Biochemist: How does a nanobody grip a glycine-rich strand that offers few side chains and has both greasy and acidic neighbours? That is the problem at this site on a DUF469 domain-containing protein from Burkholderiales.

The target sequence is: MPAHTKGKYNLRQRKKLKLGEFQELGFDVTAKLTKELSQEERTAFIDALIAAIDDMGLLFGGGFNGGFEGFVVVDALRGSVSKEQRNAFKTWLESRAELKDVVVGPLKDAWYST

The starting nanobody is: EVQLVESGGGLVQPGGSLTLSCAASGFTFLLPYMAWYRQAPGKKRELVAGIKQGGRTDYMDSVKGRFTISRDNAKNSVYLQMNSLRAEDTAVYYCAALGYIPPPWGGRRDYWGQGTLVTVSS

A model of the two together, with the target as the first chain:
Amino acid sequence: MPAHTKGKYNLRQRKKLKLGEFQELGFDVTAKLTKELSQEERTAFIDALIAAIDDMGLLFGGGFNGGFEGFVVVDALRGSVSKEQRNAFKTWLESRAELKDVVVGPLKDAWYST
Amino acid sequence: EVQLVESGGGLVQPGGSLTLSCAASGFTFLLPYMAWYRQAPGKKRELVAGIKQGGRTDYMDSVKGRFTISRDNAKNSVYLQMNSLRAEDTAVYYCAALGYIPPPWGGRRDYWGQGTLVTVSS
């Protein structure tokens, strides 16, 4: 986290670089599929995921790569995912029959973390 | 990795129409935000239209009512329907996928296509 750069950067620079008050925290997720999904099943799951993420005020980037994986950020100009939003999404994933072994990560910087 | 390929540019008369397409290939089936930017000679690249994965859109003022952005999440594709084209719309149009986080879940990145030229000339 480049917090040490706050004095070096003006407001416009911090906004562009997602530093200081413009930091975005998100979290990663992984899960395994309970079975191989058909194209129809994948589409239905994607539609349900989009609806849930939108309802929670979140954005998701990721997909299927042998399992299910991705990264979640808040759907807002500024701010970070809350613990409540992370827990809500975890609970939603755990409700899905298509998924097992759901793991959600700790909050981390969406721009400057590995 | 994500690769973005634009198509649909060309020469058109004022008042005409074009549809630009952008196909994203690679790992992901869902990108958070996709957008079209344009850059005319001697000008800075500017946002034309953007669309979030939930379908919410935004447009620059000069194209509202004339341009429509849409996306097909199943095809990882985004489209720009351009109607009532004007000479001022002449530019190279770029597809962008903004805020994608590549596996293994590293830092958030923006991806850009190579651009497609749109020329509006009588």

Structural biologist: Every structure and binding effect here comes from calculation, not experiment. Numbering runs sequentially along each chain, without an antibody scheme. At the start, the binder's CDR1 lies along target Phe60 to Gly63, with its Leu30 hydrogen-bonded to target Gly62, backbone to backbone. Lys52 and Arg56 of CDR2 form salt bridges with target Asp75.

Biochemist: The first replacement in the binder is Pro103Arg, at a CDR3 proline with no stable contact. What happens?

Structural biologist: It is predicted to be neutral, so the starting design remains the incumbent, our best so far. The binder shifts and its Trp105 leaves target Gly62. The arginine only grazes target Glu69, probably too little for the opposite charges to matter.

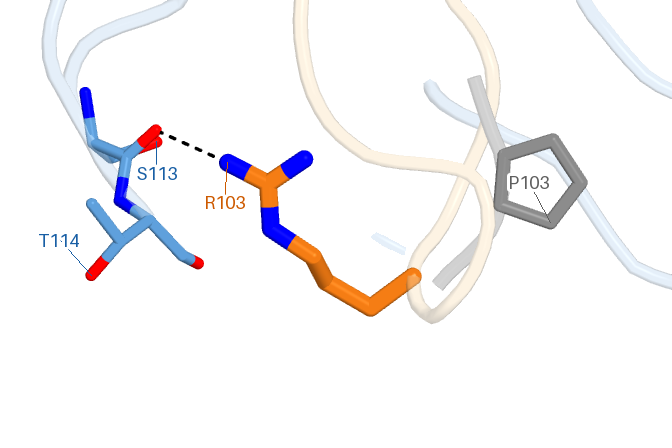
Pro103Arg near target Ser113 and Thr114, with the old side chain gray, the new one orange and target residues blue. Each close-up shows one of several predicted models, with close polar atoms joined by dashes; some don't hold up in repeat predictions, and the text doesn't count them.

Biochemist: And Pro32Arg in CDR1, where the proline rests on target Gly61?

Structural biologist: That is expected to hurt badly. No reliable pose emerges, so I can only infer that a long, charged side chain fits poorly against the strand, or that the loop needs proline's rigidity.

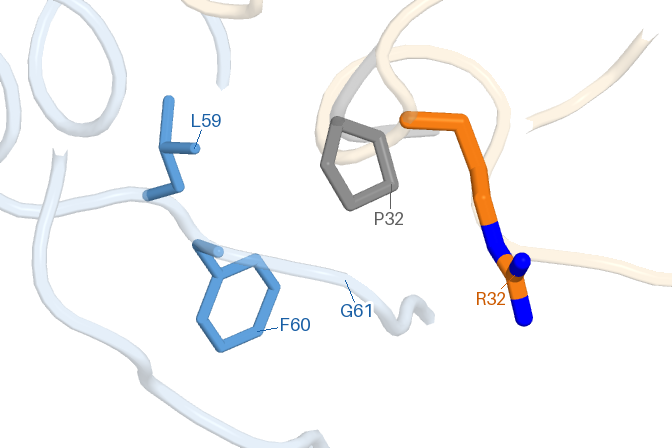
Pro32Arg laid onto the earlier pose, beside target Leu59, Phe60 and Gly61.

Biochemist: CDR1's Phe29 lies against target Ile46, Leu49 and Gly62 through Phe64. What about Phe29Tyr?

Structural biologist: It is predicted to bind more tightly and becomes the incumbent. The pose shifts, and binder Trp105 loses its packing. The ring keeps the target glycines but trades its hydrophobic partners for Asn65 and Glu69, hydrogen-bonding to the latter. The hydroxyl plausibly gives it a polar anchor.

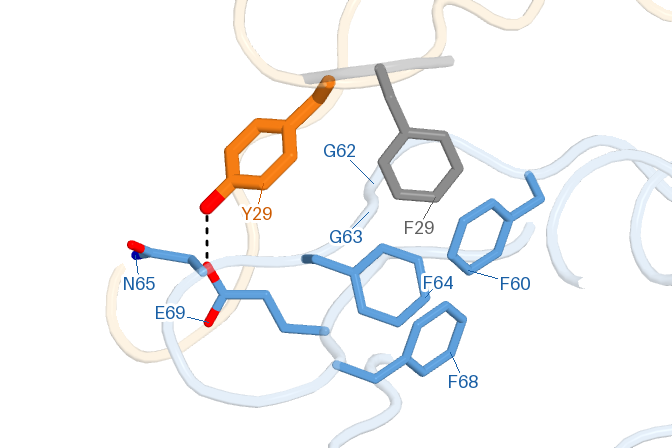
Phe29Tyr with target Gly62, Gly63, Asn65, Glu69 and their neighbours.

Biochemist: Binder Arg56 now bridges target Asp54 and Asp75. How does Arg56Leu fare?

Structural biologist: The predicted effect is negative. Leucine finds no lasting partner, and binder Tyr29 loses its packing against target Glu69 as the pose moves. Giving up a positive charge beside these carboxylates is the likely cost.

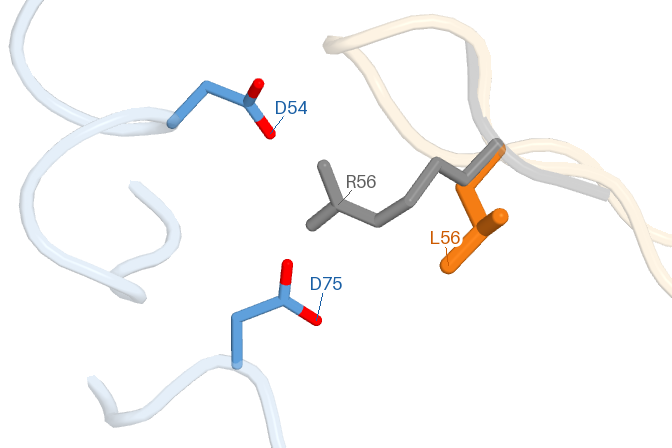
Arg56Leu beside target Asp54 and Asp75.

Biochemist: What of Gly54Glu in CDR2? That glycine just brushes target Ile50.

Structural biologist: It is predicted to be deleterious. The glutamate presses against target Asp54 and sits near Asp75, so charge repulsion probably contributes. Binder Asp110 gains contact with target Trp111, but binder Pro32 and Gln53 lose packing on the strand.

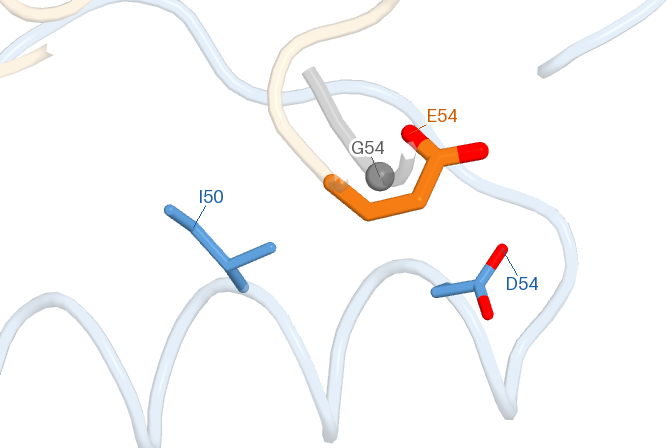
Binder Gly54Glu beside target Ile50 and Asp54.

Biochemist: Back to the arginine between the target aspartates: Arg56Tyr?

Structural biologist: That variant is predicted to bind more weakly. Tyrosine makes no persistent contact. Neither it nor leucine can form salt bridges, which suggests that charge is what counts here.

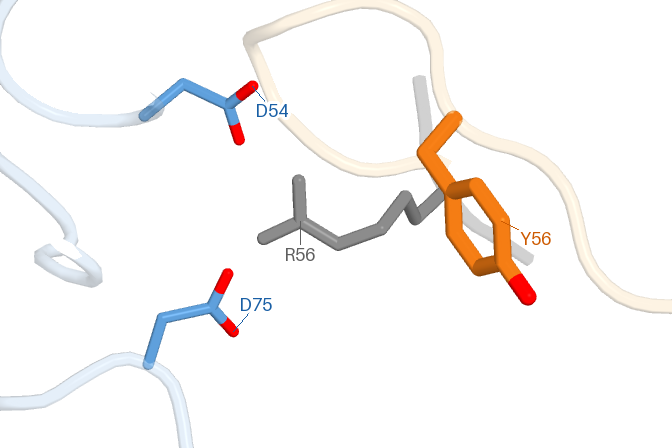
Arg56Tyr with target Asp54 and Asp75.

Biochemist: Binder Pro103 now skims target Asp28, Thr30 and Glu69. What does Pro103Tyr do?

Structural biologist: It is expected to help, and the incumbent now carries Phe29Tyr and Pro103Tyr. The tyrosine itself only brushes target Asp28 and Glu69, but binder Pro102 gains packing against target Gly70. The benefit may be indirect, through the way the loop sits.

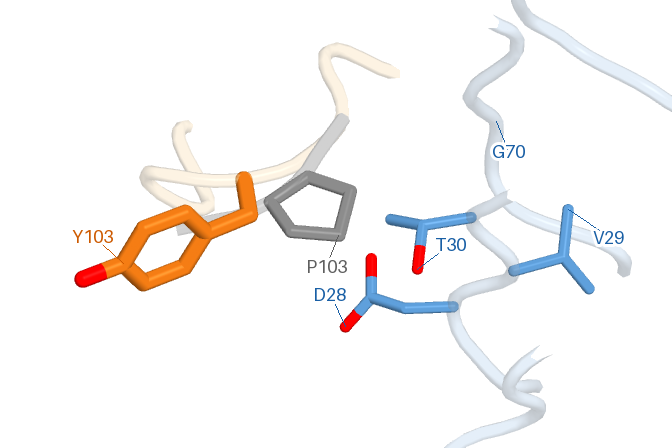
Pro103Tyr near target Asp28, Val29, Thr30 and Gly70.

Biochemist: Binder Tyr29 touches target Gly62, Gly63 and Asn65 and hydrogen-bonds to Glu69. Suppose this round reverts it, with Tyr29Phe.

Structural biologist: The predicted effect is strongly negative. The ring returns toward target Ile46 and Phe64, meets Phe60, and the residue makes a backbone hydrogen bond with Gly62. Apparently none of that makes up for losing the bond to Glu69.

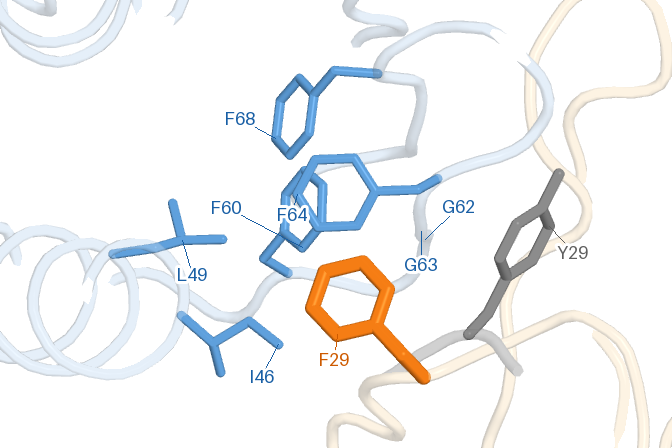
Tyr29Phe among target residues including Ile46, Phe60, Gly62 and Phe64.

Biochemist: CDR3's Pro102 sits against target Glu69 and Gly70. How about Pro102Leu?

Structural biologist: It is predicted to bind much more weakly. Leucine holds neither contact, and binder Tyr100 comes off target Phe71. Proline restricts its own backbone, which may keep this stretch shaped to the target.

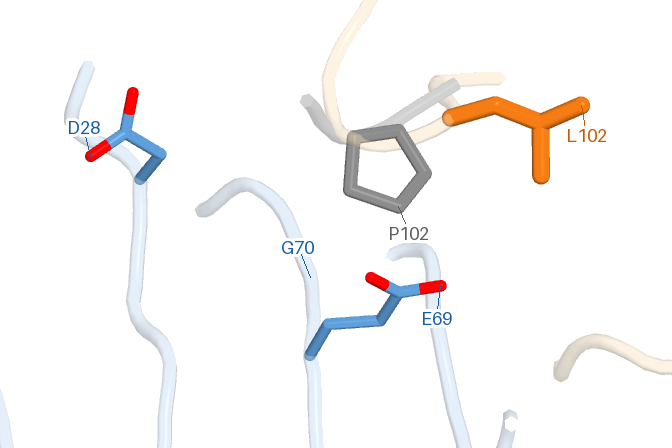
Pro102Leu near target Asp28, Glu69 and Gly70.

Biochemist: Its neighbour Ile101 has no consistent contact with the target. What follows from Ile101Ser?

Structural biologist: That is expected to hurt a great deal. Serine has no such contact either, so the interface doesn't explain it. Perhaps the branched, hydrophobic side chain supports the loop internally.

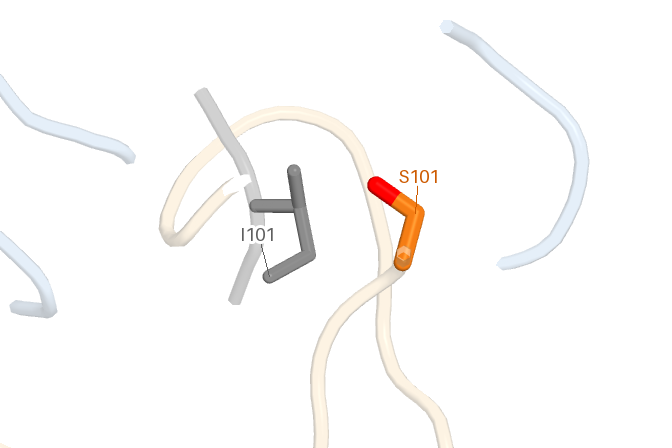
Ile101Ser, with the old binder laid onto the new pose and no target residue close enough to draw.

Biochemist: And Tyr29Ala, removing the ring that spans the target glycines, Asn65 and Glu69?

Structural biologist: It is predicted to be highly deleterious. Alanine scarcely reaches the glycines, the binder moves, and its Pro102 leaves target Glu69 and Gly70. A methyl group presumably cannot cover such a flat surface, and it offers no hydrogen bond.

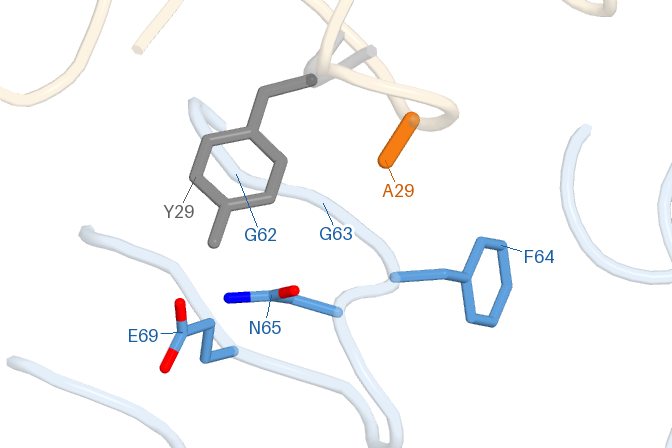
Tyr29Ala opposite target Gly62 through Asn65 and Glu69.

Biochemist: Tyr29His puts a different polar ring among those same partners. What is the prediction?

Structural biologist: It is expected to hurt. Histidine keeps only target Gly62. It can donate a hydrogen bond, but is probably too short to lie on the strand and also reach target Glu69.

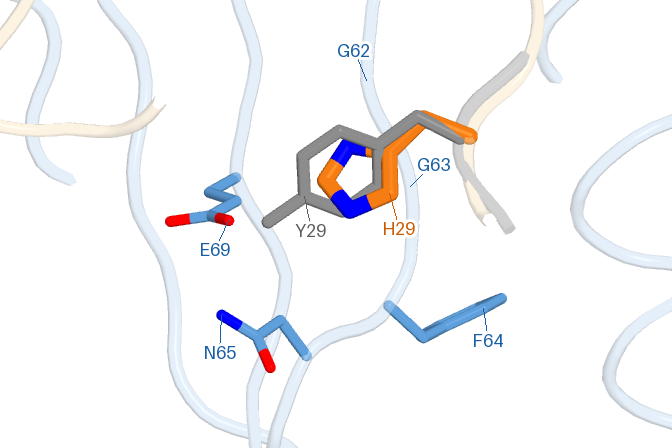
Tyr29His opposite target Gly62 through Asn65 and Glu69.

Biochemist: Arg109, late in CDR3, makes glancing contact with target Thr114. What about Arg109Phe?

Structural biologist: The predicted effect is large and negative. Phenylalanine finds no steady partner, and in the altered pose binder Tyr29 loses target Asn65 while binder Pro102 loses its packing. The arginine may support the loop's conformation or suit the generally acidic site; its own contact explains little.

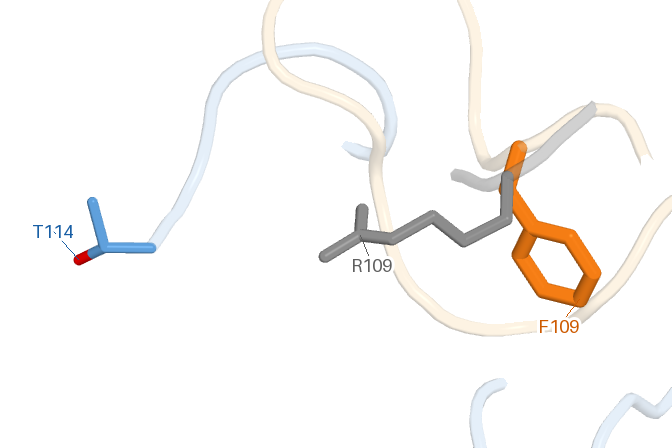
Arg109Phe near target Thr114.

Biochemist: Next is Pro102Tyr, again at the proline against target Glu69 and Gly70.

Structural biologist: That design is predicted to bind far more weakly. Tyrosine, like leucine, fails to settle on the target. Since aliphatic and aromatic replacements fare alike, proline's compact, constrained shape seems to be what matters.

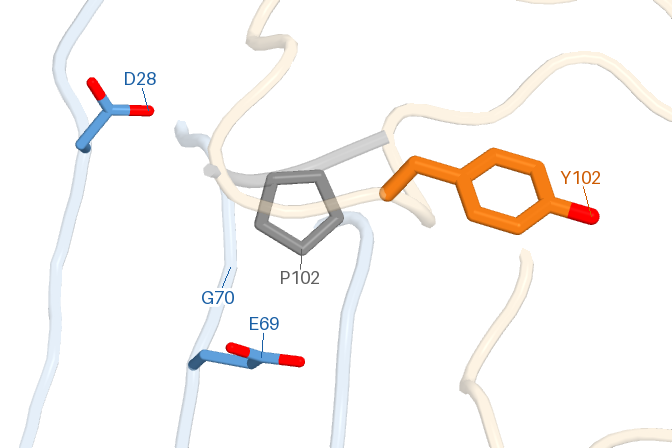
Pro102Tyr near target Asp28, Glu69 and Gly70.

Biochemist: CDR3's Tyr100 leans on target Phe71 and Val73. What does Tyr100Leu do?

Structural biologist: It is predicted to be beneficial, and joins Phe29Tyr and Pro103Tyr in the incumbent. Leucine keeps those partners and adds target Leu59, Phe60 and Gly61. Further along the loop, binder Trp105 and Gly106 gain backbone hydrogen bonds to target Ser113 and Lys108 respectively, and binder Arg108 meets target Ala110, although CDR1 gives up some packing. The smaller, branched side chain probably seats better in this hydrophobic patch, letting the loop draw closer.

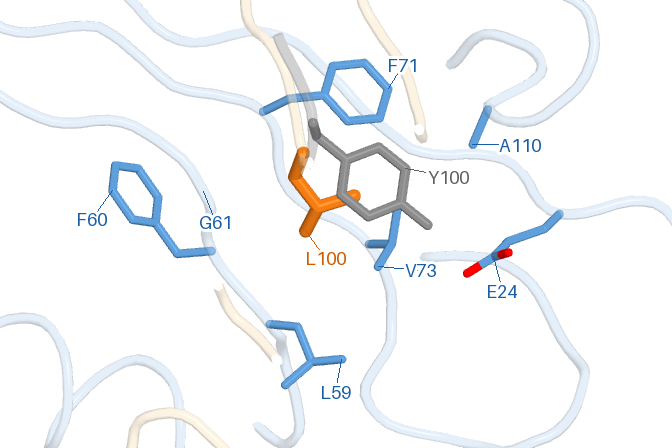
Tyr100Leu among target residues including Leu59, Phe60, Gly61, Phe71 and Val73.

Biochemist: With that leucine touching target Leu59 through Gly61, Phe71 and Val73, how does Leu100Phe compare?

Structural biologist: It is expected to hurt severely. Phenylalanine makes no stable contact, and binder Tyr103, Trp105 and Gly106 lose backbone hydrogen bonds to target Asp28, Ser113 and Lys108 respectively. With leucine favored over both aromatic rings, shape appears to matter beyond hydrophobicity alone.

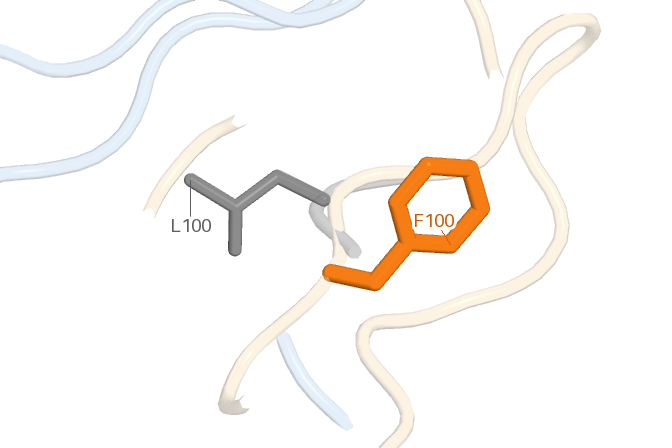
Leu100Phe, with the old binder laid onto the new pose and no target residue near enough to draw.

Biochemist: In this incumbent, binder Ile101 lightly contacts target Asp28 and Phe71. And Ile101Pro?

Structural biologist: The predicted effect is strongly negative. Proline does rest against target Phe71, but binder Leu100 loses target Leu59, binder Pro32 loses target Phe60, and binder Tyr103 loses its backbone bond. A proline directly before Pro102 may force an unsuitable bend in the loop.

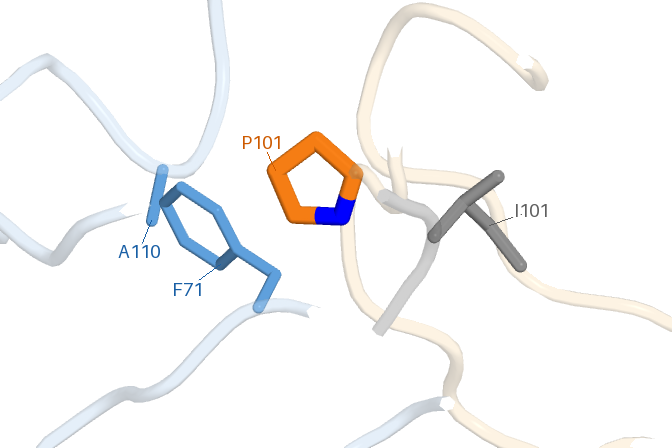
Ile101Pro with target Phe71 and Ala110.

Biochemist: Binder Tyr29 now lies against just target Gly62 and Glu69, keeping its hydrogen bond. What does Tyr29Phe do in this setting?

Structural biologist: It is predicted to bind much more weakly. The ring moves to target Ile46 and Gly63. Some packing appears elsewhere, but binder Leu100 loses target Leu59 and binder Pro102 loses target Glu69. I infer that the hydroxyl helps hold the wider interface in register.

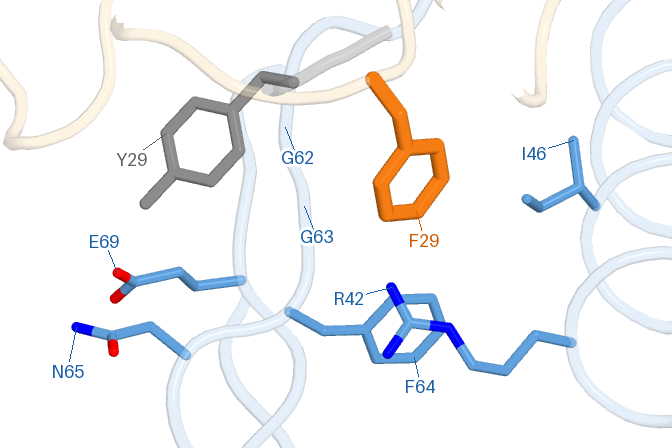
Tyr29Phe with target residues including Ile46, Gly62, Gly63 and Glu69.

Biochemist: CDR2's Lys52 lies against target Asp75 and forms a salt bridge with it. What about Lys52His?

Structural biologist: It is predicted to be neutral, so the incumbent keeps lysine. Histidine hydrogen-bonds to target Asp75 and contacts Leu59, while binder Tyr29 regains target Gly63 and Asn65. Those gains may roughly offset the lost salt bridge.

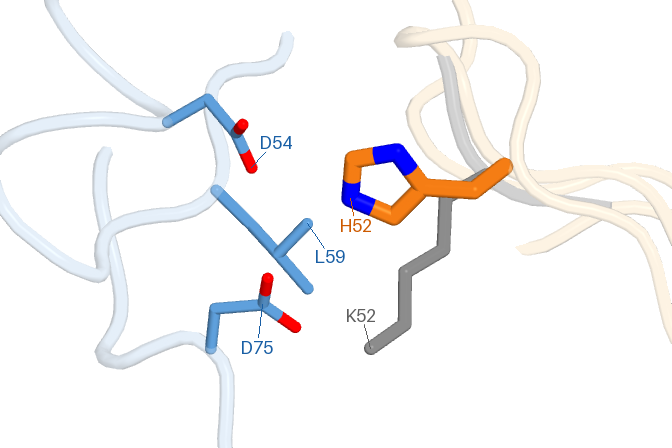
Lys52His beside target Asp54, Leu59 and Asp75.

Biochemist: Which design comes out best overall?

Structural biologist: The one carrying Phe29Tyr, Tyr100Leu and Pro103Tyr. It is predicted to bind far more tightly than the start, and its interface is modelled with confidence.

Its sequence is: EVQLVESGGGLVQPGGSLTLSCAASGFTYLLPYMAWYRQAPGKKRELVAGIKQGGRTDYMDSVKGRFTISRDNAKNSVYLQMNSLRAEDTAVYYCAALGLIPYPWGGRRDYWGQGTLVTVSS

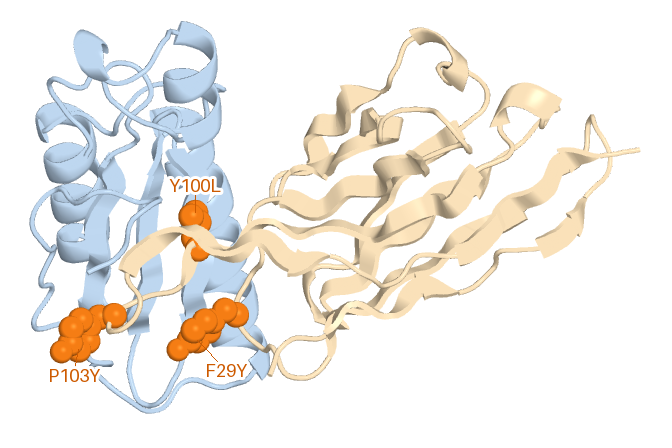
The final complex, with the target pale blue, the binder pale orange and the side chains that differ from the start as orange spheres.

Biochemist: So what does this target want from a binder?

Structural biologist: Along the glycine-rich strand, the predictions favor close cover with polar anchors. Binder Tyr29 lies on target Gly62 and bonds to Glu69, and phenylalanine, histidine and alanine all fall short there. Binder Leu30 and Gln53 hydrogen-bond to the strand's backbone, while the compact Pro32 fits against it.

At the acidic patch of target Asp54 and Asp75, they favor arginine at binder position 56 and a hydrogen-bond donor, lysine or histidine, at 52. At the hydrophobic patch around target Leu59, Phe71 and Val73, they favor leucine at binder position 100. Ile101, Pro102 and Tyr103 seem to shape CDR3 so that its backbone can bond to the target, with binder Arg108 adding a salt bridge to target Glu24.

They argue against an acidic side chain at binder position 54, arginine at 32, aromatic rings at 100 and bulky substitutes for Pro102. They also caution against treating a residue as free to change because it hardly touches the target: the replacements at binder Ile101 and Arg109 all carry a large predicted cost.